Researcher: The target is the HicB-like antitoxin of toxin-antitoxin system domain-containing protein from Secundilactobacillus malefermentans.

Target sequence: MQNDMVSYPAVLTPLENDHFLISFPDIPGAFATAPCLSDAFSLAVDTLGSALLDRPNLPLPSDPPKNQFGPDGSLTILISVDLTHVA

Starting nanobody, numbered sequentially along the chain: EVQLVESGGGLVQAGGSLRLSCAASGFTFPIDIMYWYRQAPGKEREWVAAITYDGRRLYADSVKGRFTISRDNSKNTVYLQMNSLKPEDTAVYYCNVQVATSSPHYDRYWGQGTQVTVSS

Modeller: All structures and changes in binding here are computed, and none has been confirmed by measurement.

Researcher: The first step is Q98R, in the binder's CDR3. What happens?

Modeller: Computed binding goes down. Q98 hydrogen-bonds to the backbone of target F31. Arginine gives that up, instead touching A32, hydrogen-bonding to T47 and forming a salt bridge with D46. The new contacts apparently do not make up for the backbone bond, so the starting design remains the template.

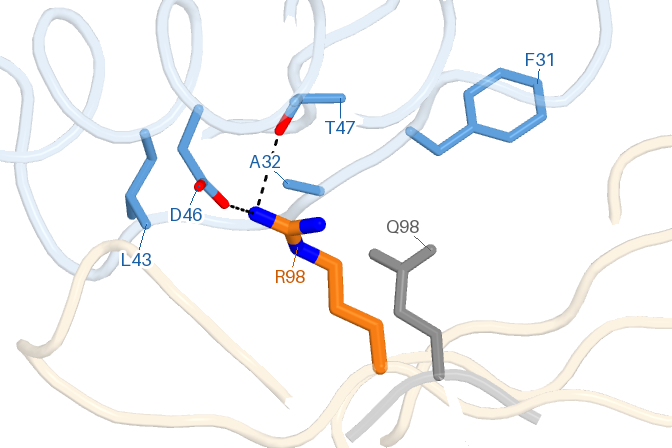
Q98R, with the old side chain gray, the new one orange, and target residues including F31, D46 and T47 blue. Only one of the repeated predictions is pictured each time, with dashes for its possible hydrogen bonds; the discussion ignores those that don't recur across predictions.

Researcher: What about D32N, in CDR1?

Modeller: The design is far less likely to bind, by the model. D32 hydrogen-bonds to target T33, which asparagine only grazes. Binder A50 and Q98 also lose their hold on target F31. The amide is similar in size, so the carboxylate's strength as a hydrogen-bond acceptor may be what matters.

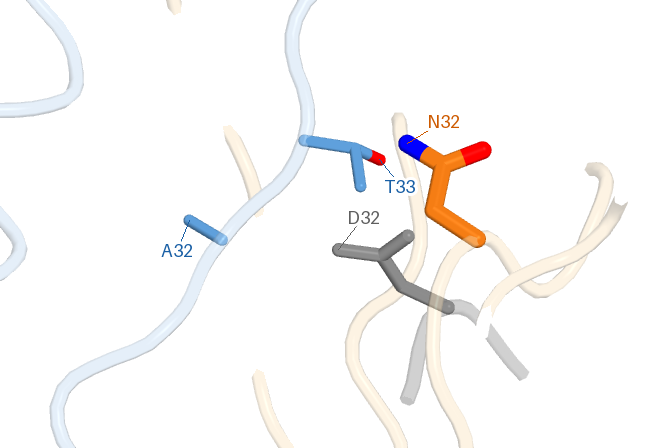
D32N beside target A32 and T33.

Researcher: And Y106F, in CDR3?

Modeller: Computed binding is about the same. Tyrosine rests against target A32, while phenylalanine lies against T47 and S50. The hydroxyl seems dispensable, but removing it brings no advantage, and the template keeps tyrosine.

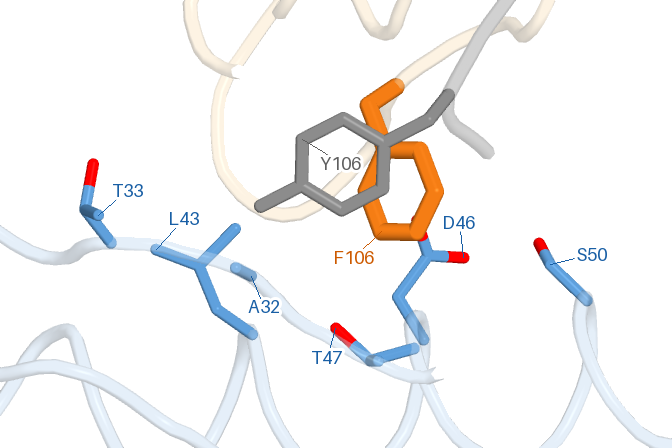
Y106F with target residues including A32, T47 and S50.

Researcher: How does L58I fare, in CDR2?

Modeller: It is predicted to bind more weakly. Both isomers touch target L21 and F31, so the contacts alone do not explain this. Isoleucine branches closer to the backbone and may fit that hydrophobic pair less comfortably.

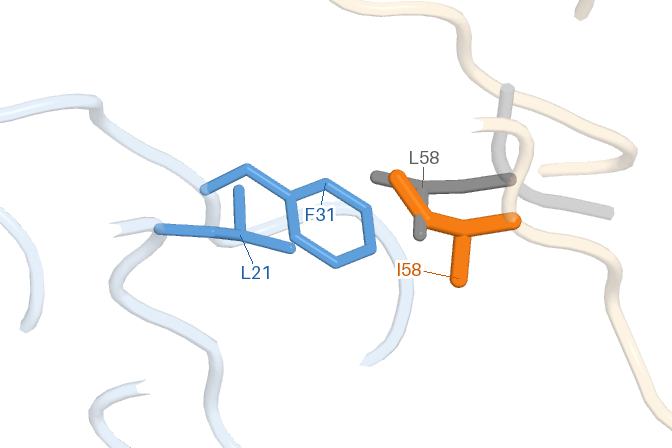
L58I next to target L21 and F31.

Researcher: What does I33H do in CDR1?

Modeller: Computed binding falls sharply. I33 sits against target F31 and A32, and with histidine the model cannot place the binder reliably. A polar ring is plausibly a poor match for this nonpolar spot, though that is an inference from the original contacts.

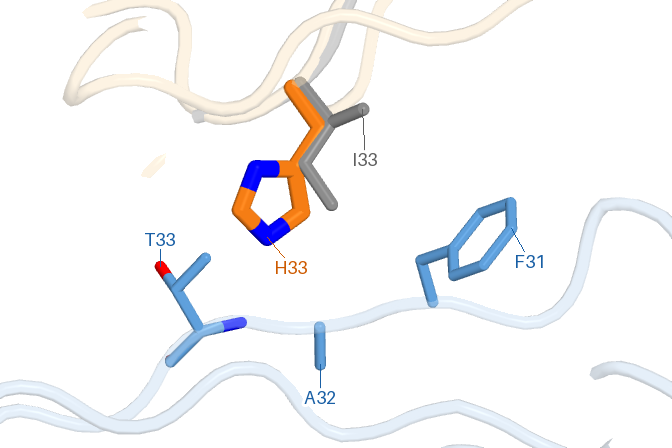
I33H laid onto the earlier pose, with target F31, A32 and T33.

Researcher: Back at position 58, what about L58G?

Modeller: That makes the design much less likely to bind, by the model. No dependable arrangement of the complex emerges. Glycine removes the whole side chain that covered target L21 and F31, and the added flexibility may also loosen the binder's strand.

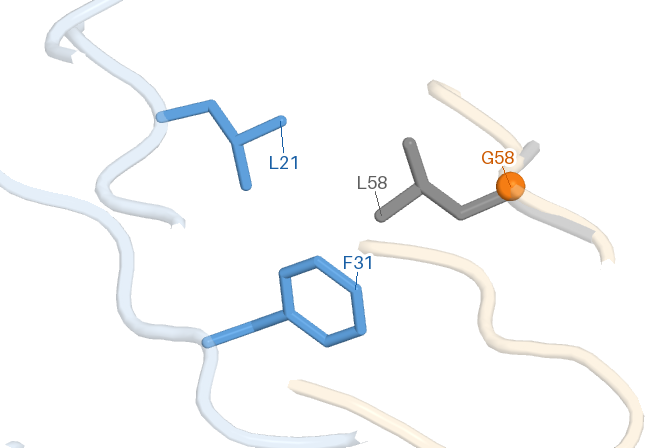
L58G laid onto the earlier pose, with target L21 and F31.

Researcher: The next substitution is T52F, also in CDR2.

Modeller: It is predicted to bind far more weakly. Threonine lies against target T33, whereas phenylalanine meets L21 and F31, with the binder docked differently. The ring may be too bulky for the original arrangement. The template is still the starting design.

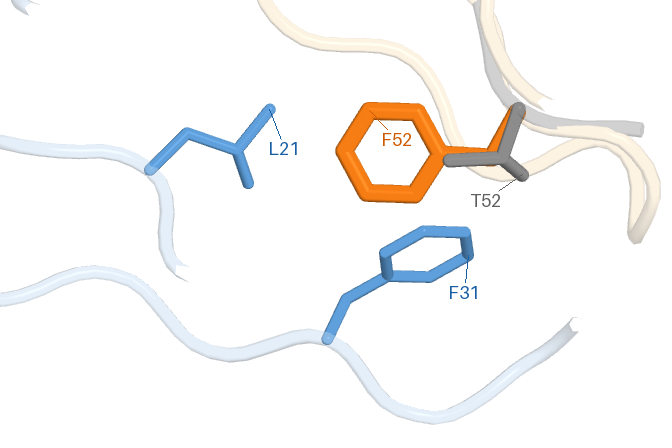
T52F with target L21 and F31, the old binder laid onto the new pose.

Researcher: What comes of P104T, in CDR3?

Modeller: Computed binding goes up, and this becomes the template. Proline only brushes target D46, and threonine brushes S42, L43 and D46 along the same helix. Such light contacts explain little. Replacing proline frees the backbone, which might let the loop settle better against the helix.

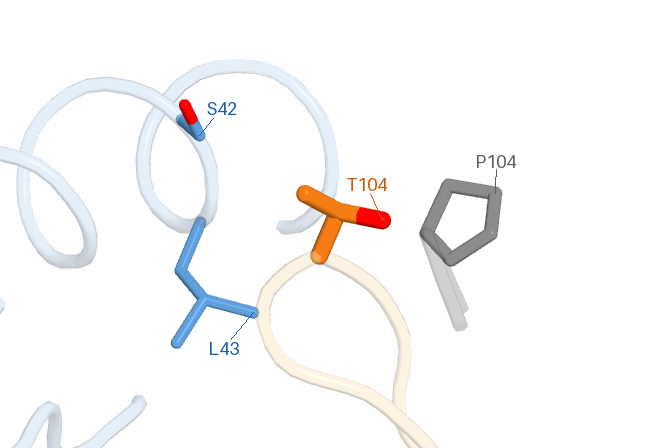
P104T with target S42 and L43, the old binder laid onto the new pose.

Researcher: On that template, what about I33V?

Modeller: The design is less likely to bind, by the model. Isoleucine here touches target F31, A32 and T33, but the shorter valine reaches only A32. Binder R108 also trades its bond to the target's G29 backbone for one to S50. Together with the histidine result, this suggests position 33 needs both nonpolar character and enough reach.

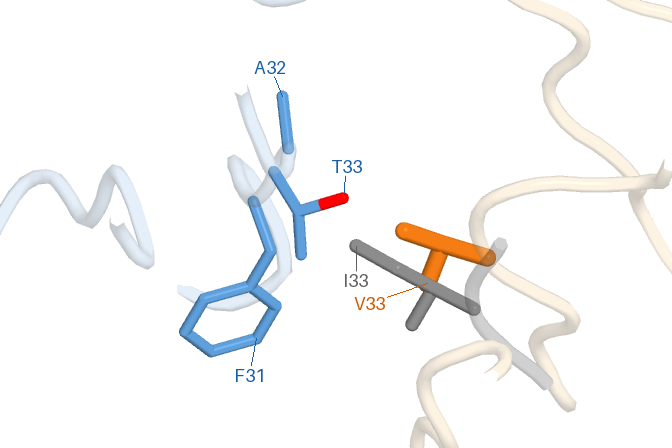
I33V against target F31, A32 and T33.

Researcher: And L58T?

Modeller: Computed binding drops steeply, and the binder's placement becomes uncertain. Threonine is shorter and more polar than leucine, so it probably covers target L21 and F31 poorly. Like isoleucine, it also branches near the backbone.

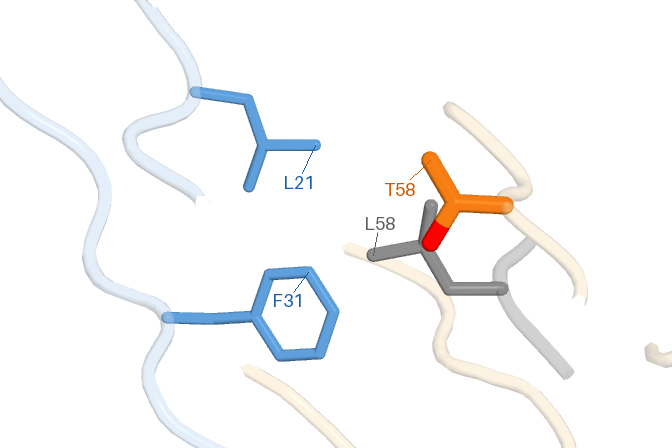
L58T with target L21 and F31.

Researcher: How about T52G?

Modeller: Much weaker binding is predicted. The model finds no trustworthy pose, so there are no new contacts to interpret. Glycine has no side chain to set against target T33, and it may leave CDR2 too mobile.

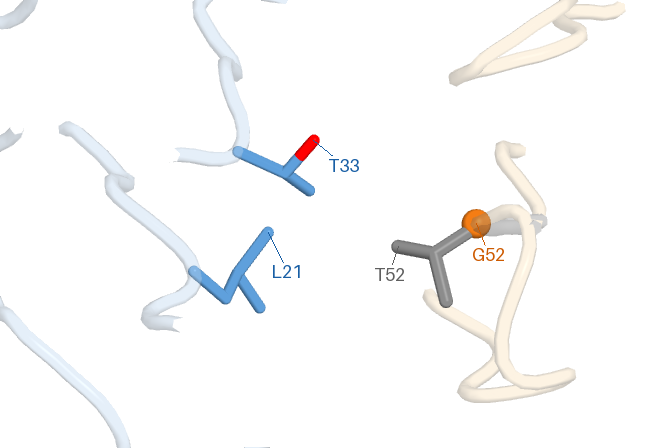
T52G laid onto the earlier pose, with target L21 and T33.

Researcher: What happens with L58Y?

Modeller: By the model, it is far less likely to bind. Tyrosine still touches target L21 and F31, so the loss is not evident from its partners. Smaller, larger and differently branched replacements all fare worse, which suggests that leucine's particular shape suits this site. The template keeps it.

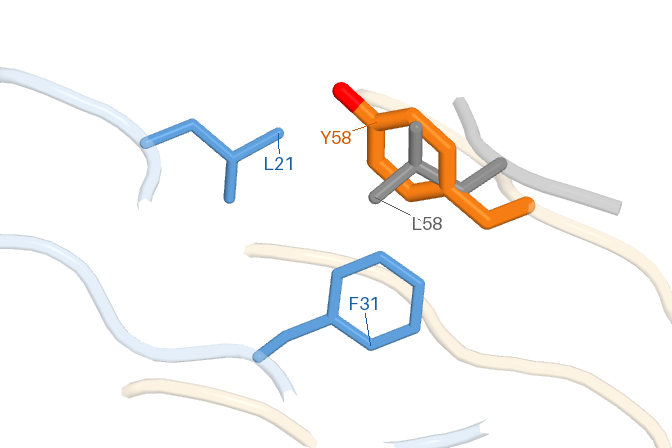
L58Y beside target L21 and F31.

Researcher: Returning to CDR3, what does Y106R do?

Modeller: It is predicted to bind more tightly and joins P104T in the template. By now tyrosine only skims target F31, A32, D46 and T47. Arginine hydrogen-bonds to the T33 backbone and lies along L43, while its own backbone bonds to D46. Binder S103 also gains contact with target P35. Arginine's long chain and hydrogen-bonding tip seem to link the target's strand and helix in a way neither aromatic ring does.

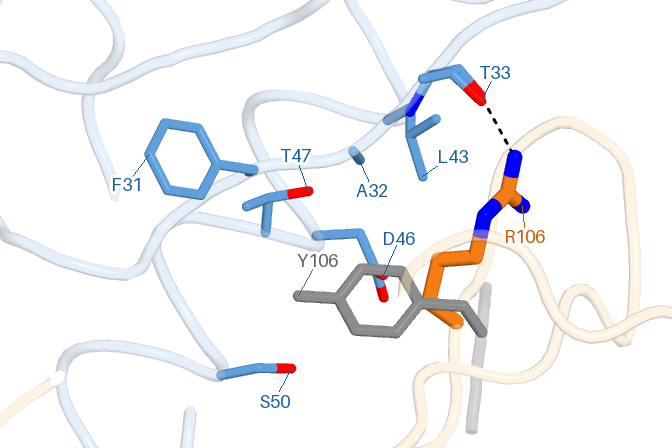
Y106R among target residues including T33, L43 and D46.

Researcher: And S103T, in the same loop?

Modeller: Computed binding is essentially unchanged. Both side chains touch target P35 and hydrogen-bond to D39. The shared hydroxyl probably does the work, with the extra methyl adding little. Serine stays.

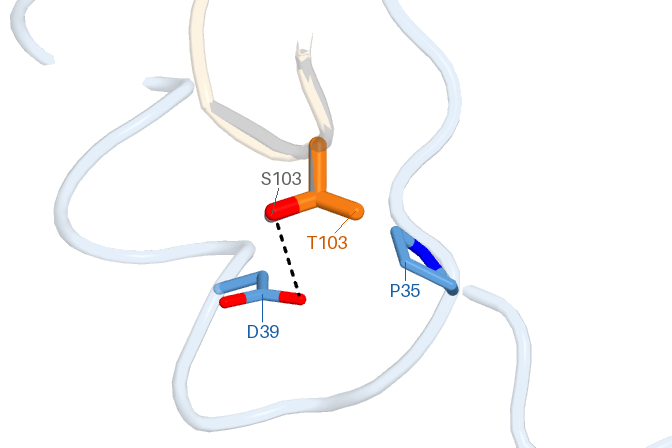
S103T with target P35 and D39.

Researcher: What about T52L?

Modeller: The design is more likely to bind, by the model, so this is carried forward. Leucine keeps threonine's contact with target T33 and also reaches L21, which binder L58 no longer touches. Binder Y53 now meets target H19 and T33, and binder Y37 bonds to the G29 backbone. Leucine seems large enough to fill the space, yet more adaptable than phenylalanine's rigid ring.

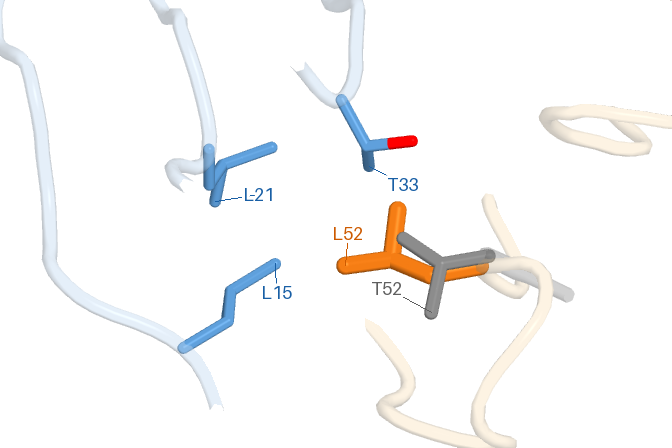
T52L with target L15, L21 and T33.

Researcher: Nearby in CDR2, how does A50R fare?

Modeller: Computed binding goes down a long way. Arginine touches target F31 as alanine does, but binder Y53 loses H19 and T33. A long, charged side chain beside that aromatic ring may crowd the interface and displace CDR2. Alanine stays.

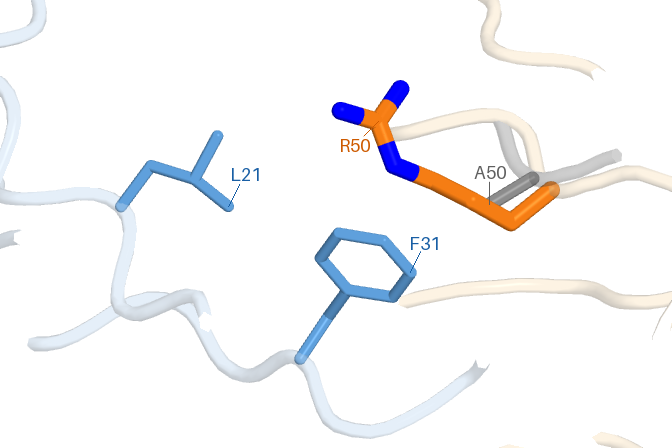
A50R near target L21 and F31.

Researcher: What does L52P do?

Modeller: It is predicted to bind more weakly than the leucine template. Proline retains target T33 but loses L21, which binder L58 picks up again. Binder Y53 also comes away from H19 and T33. Proline's shorter reach is a likely cause, and its constrained backbone could contribute.

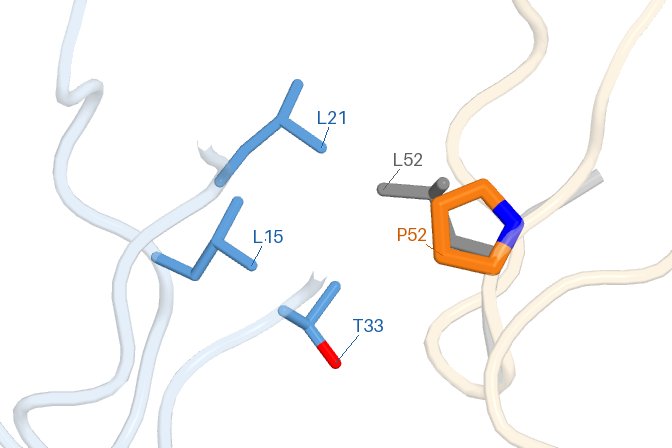
L52P with target L15, L21 and T33.

Researcher: And L52A?

Modeller: Computed binding goes down. Alanine makes only faint contact with target T33 and misses L21, and binder Y53 loses the same partners as with proline. That supports the idea that leucine's reach matters, and the template retains it.

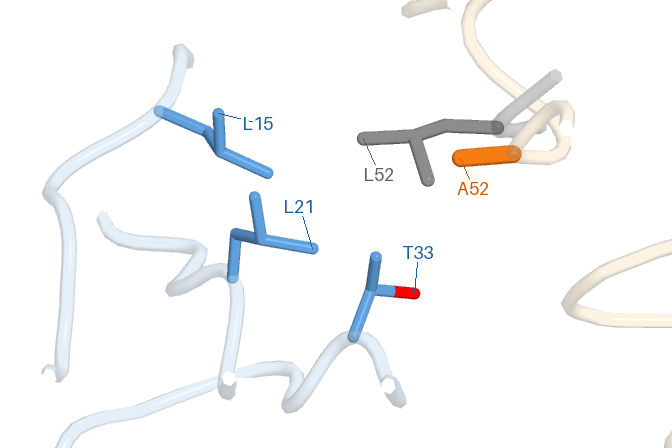
L52A with target L15, L21 and T33.

Researcher: What about H105L, in CDR3?

Modeller: The design is about as likely to bind as before, by the model. Histidine both touches and hydrogen-bonds to target D46, while leucine only touches it. That bond appears to add little overall, perhaps because water can satisfy the same groups. Histidine stays.

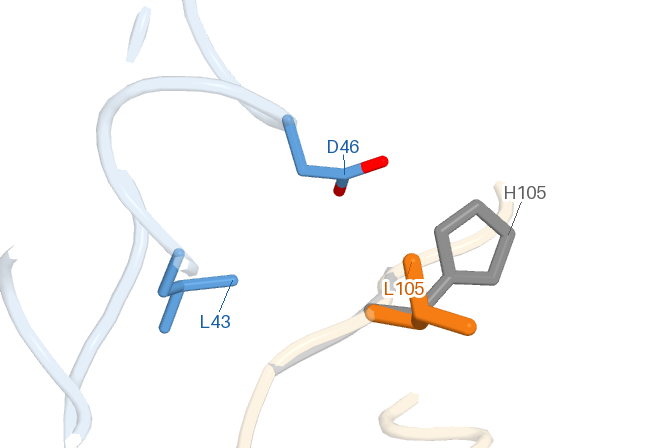
H105L beside target L43 and D46.

Researcher: Which design comes out best overall?

Modeller: The one carrying P104T, Y106R and T52L. It is predicted to bind far more tightly than the starting nanobody, and the model is confident about its interface.

Final sequence: EVQLVESGGGLVQAGGSLRLSCAASGFTFPIDIMYWYRQAPGKEREWVAAILYDGRRLYADSVKGRFTISRDNSKNTVYLQMNSLKPEDTAVYYCNVQVATSSTHRDRYWGQGTQVTVSS

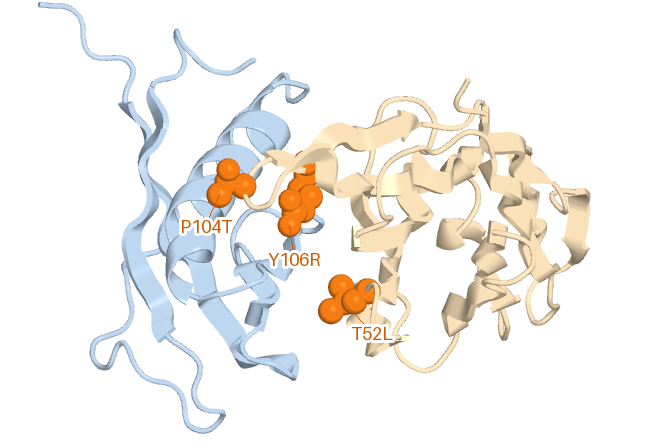
The final complex, with the target pale blue, the binder pale orange and the side chains that differ from the start as orange spheres.

Researcher: So what does this target want from a binder?

Modeller: The predictions favor closely fitted nonpolar cover around target L21, F31, A32 and T33. That means isoleucine at binder position 33, leucine at 52 and 58, and a small alanine at 50. Binder Y35 and W47 also surround F31, though neither is varied here.

They also favor hydrogen bonds along the target's stretch from G29 to T33, many of them to its backbone. Aspartate at binder position 32, glutamine at 98 and arginine at 106 are preferred over the alternatives tried. Toward the target's helix, CDR3 is more forgiving: threonine is favored over proline at 104, serine or threonine serves at 103, and histidine or leucine at 105.

The changes to avoid, by the model, are shrinking the nonpolar side chains, placing aromatic rings at 33, 52 or 58, removing the charge at 32, and putting arginine at 50 or 98. Even a salt bridge to target D46 need not help when it replaces a bond to the target's backbone.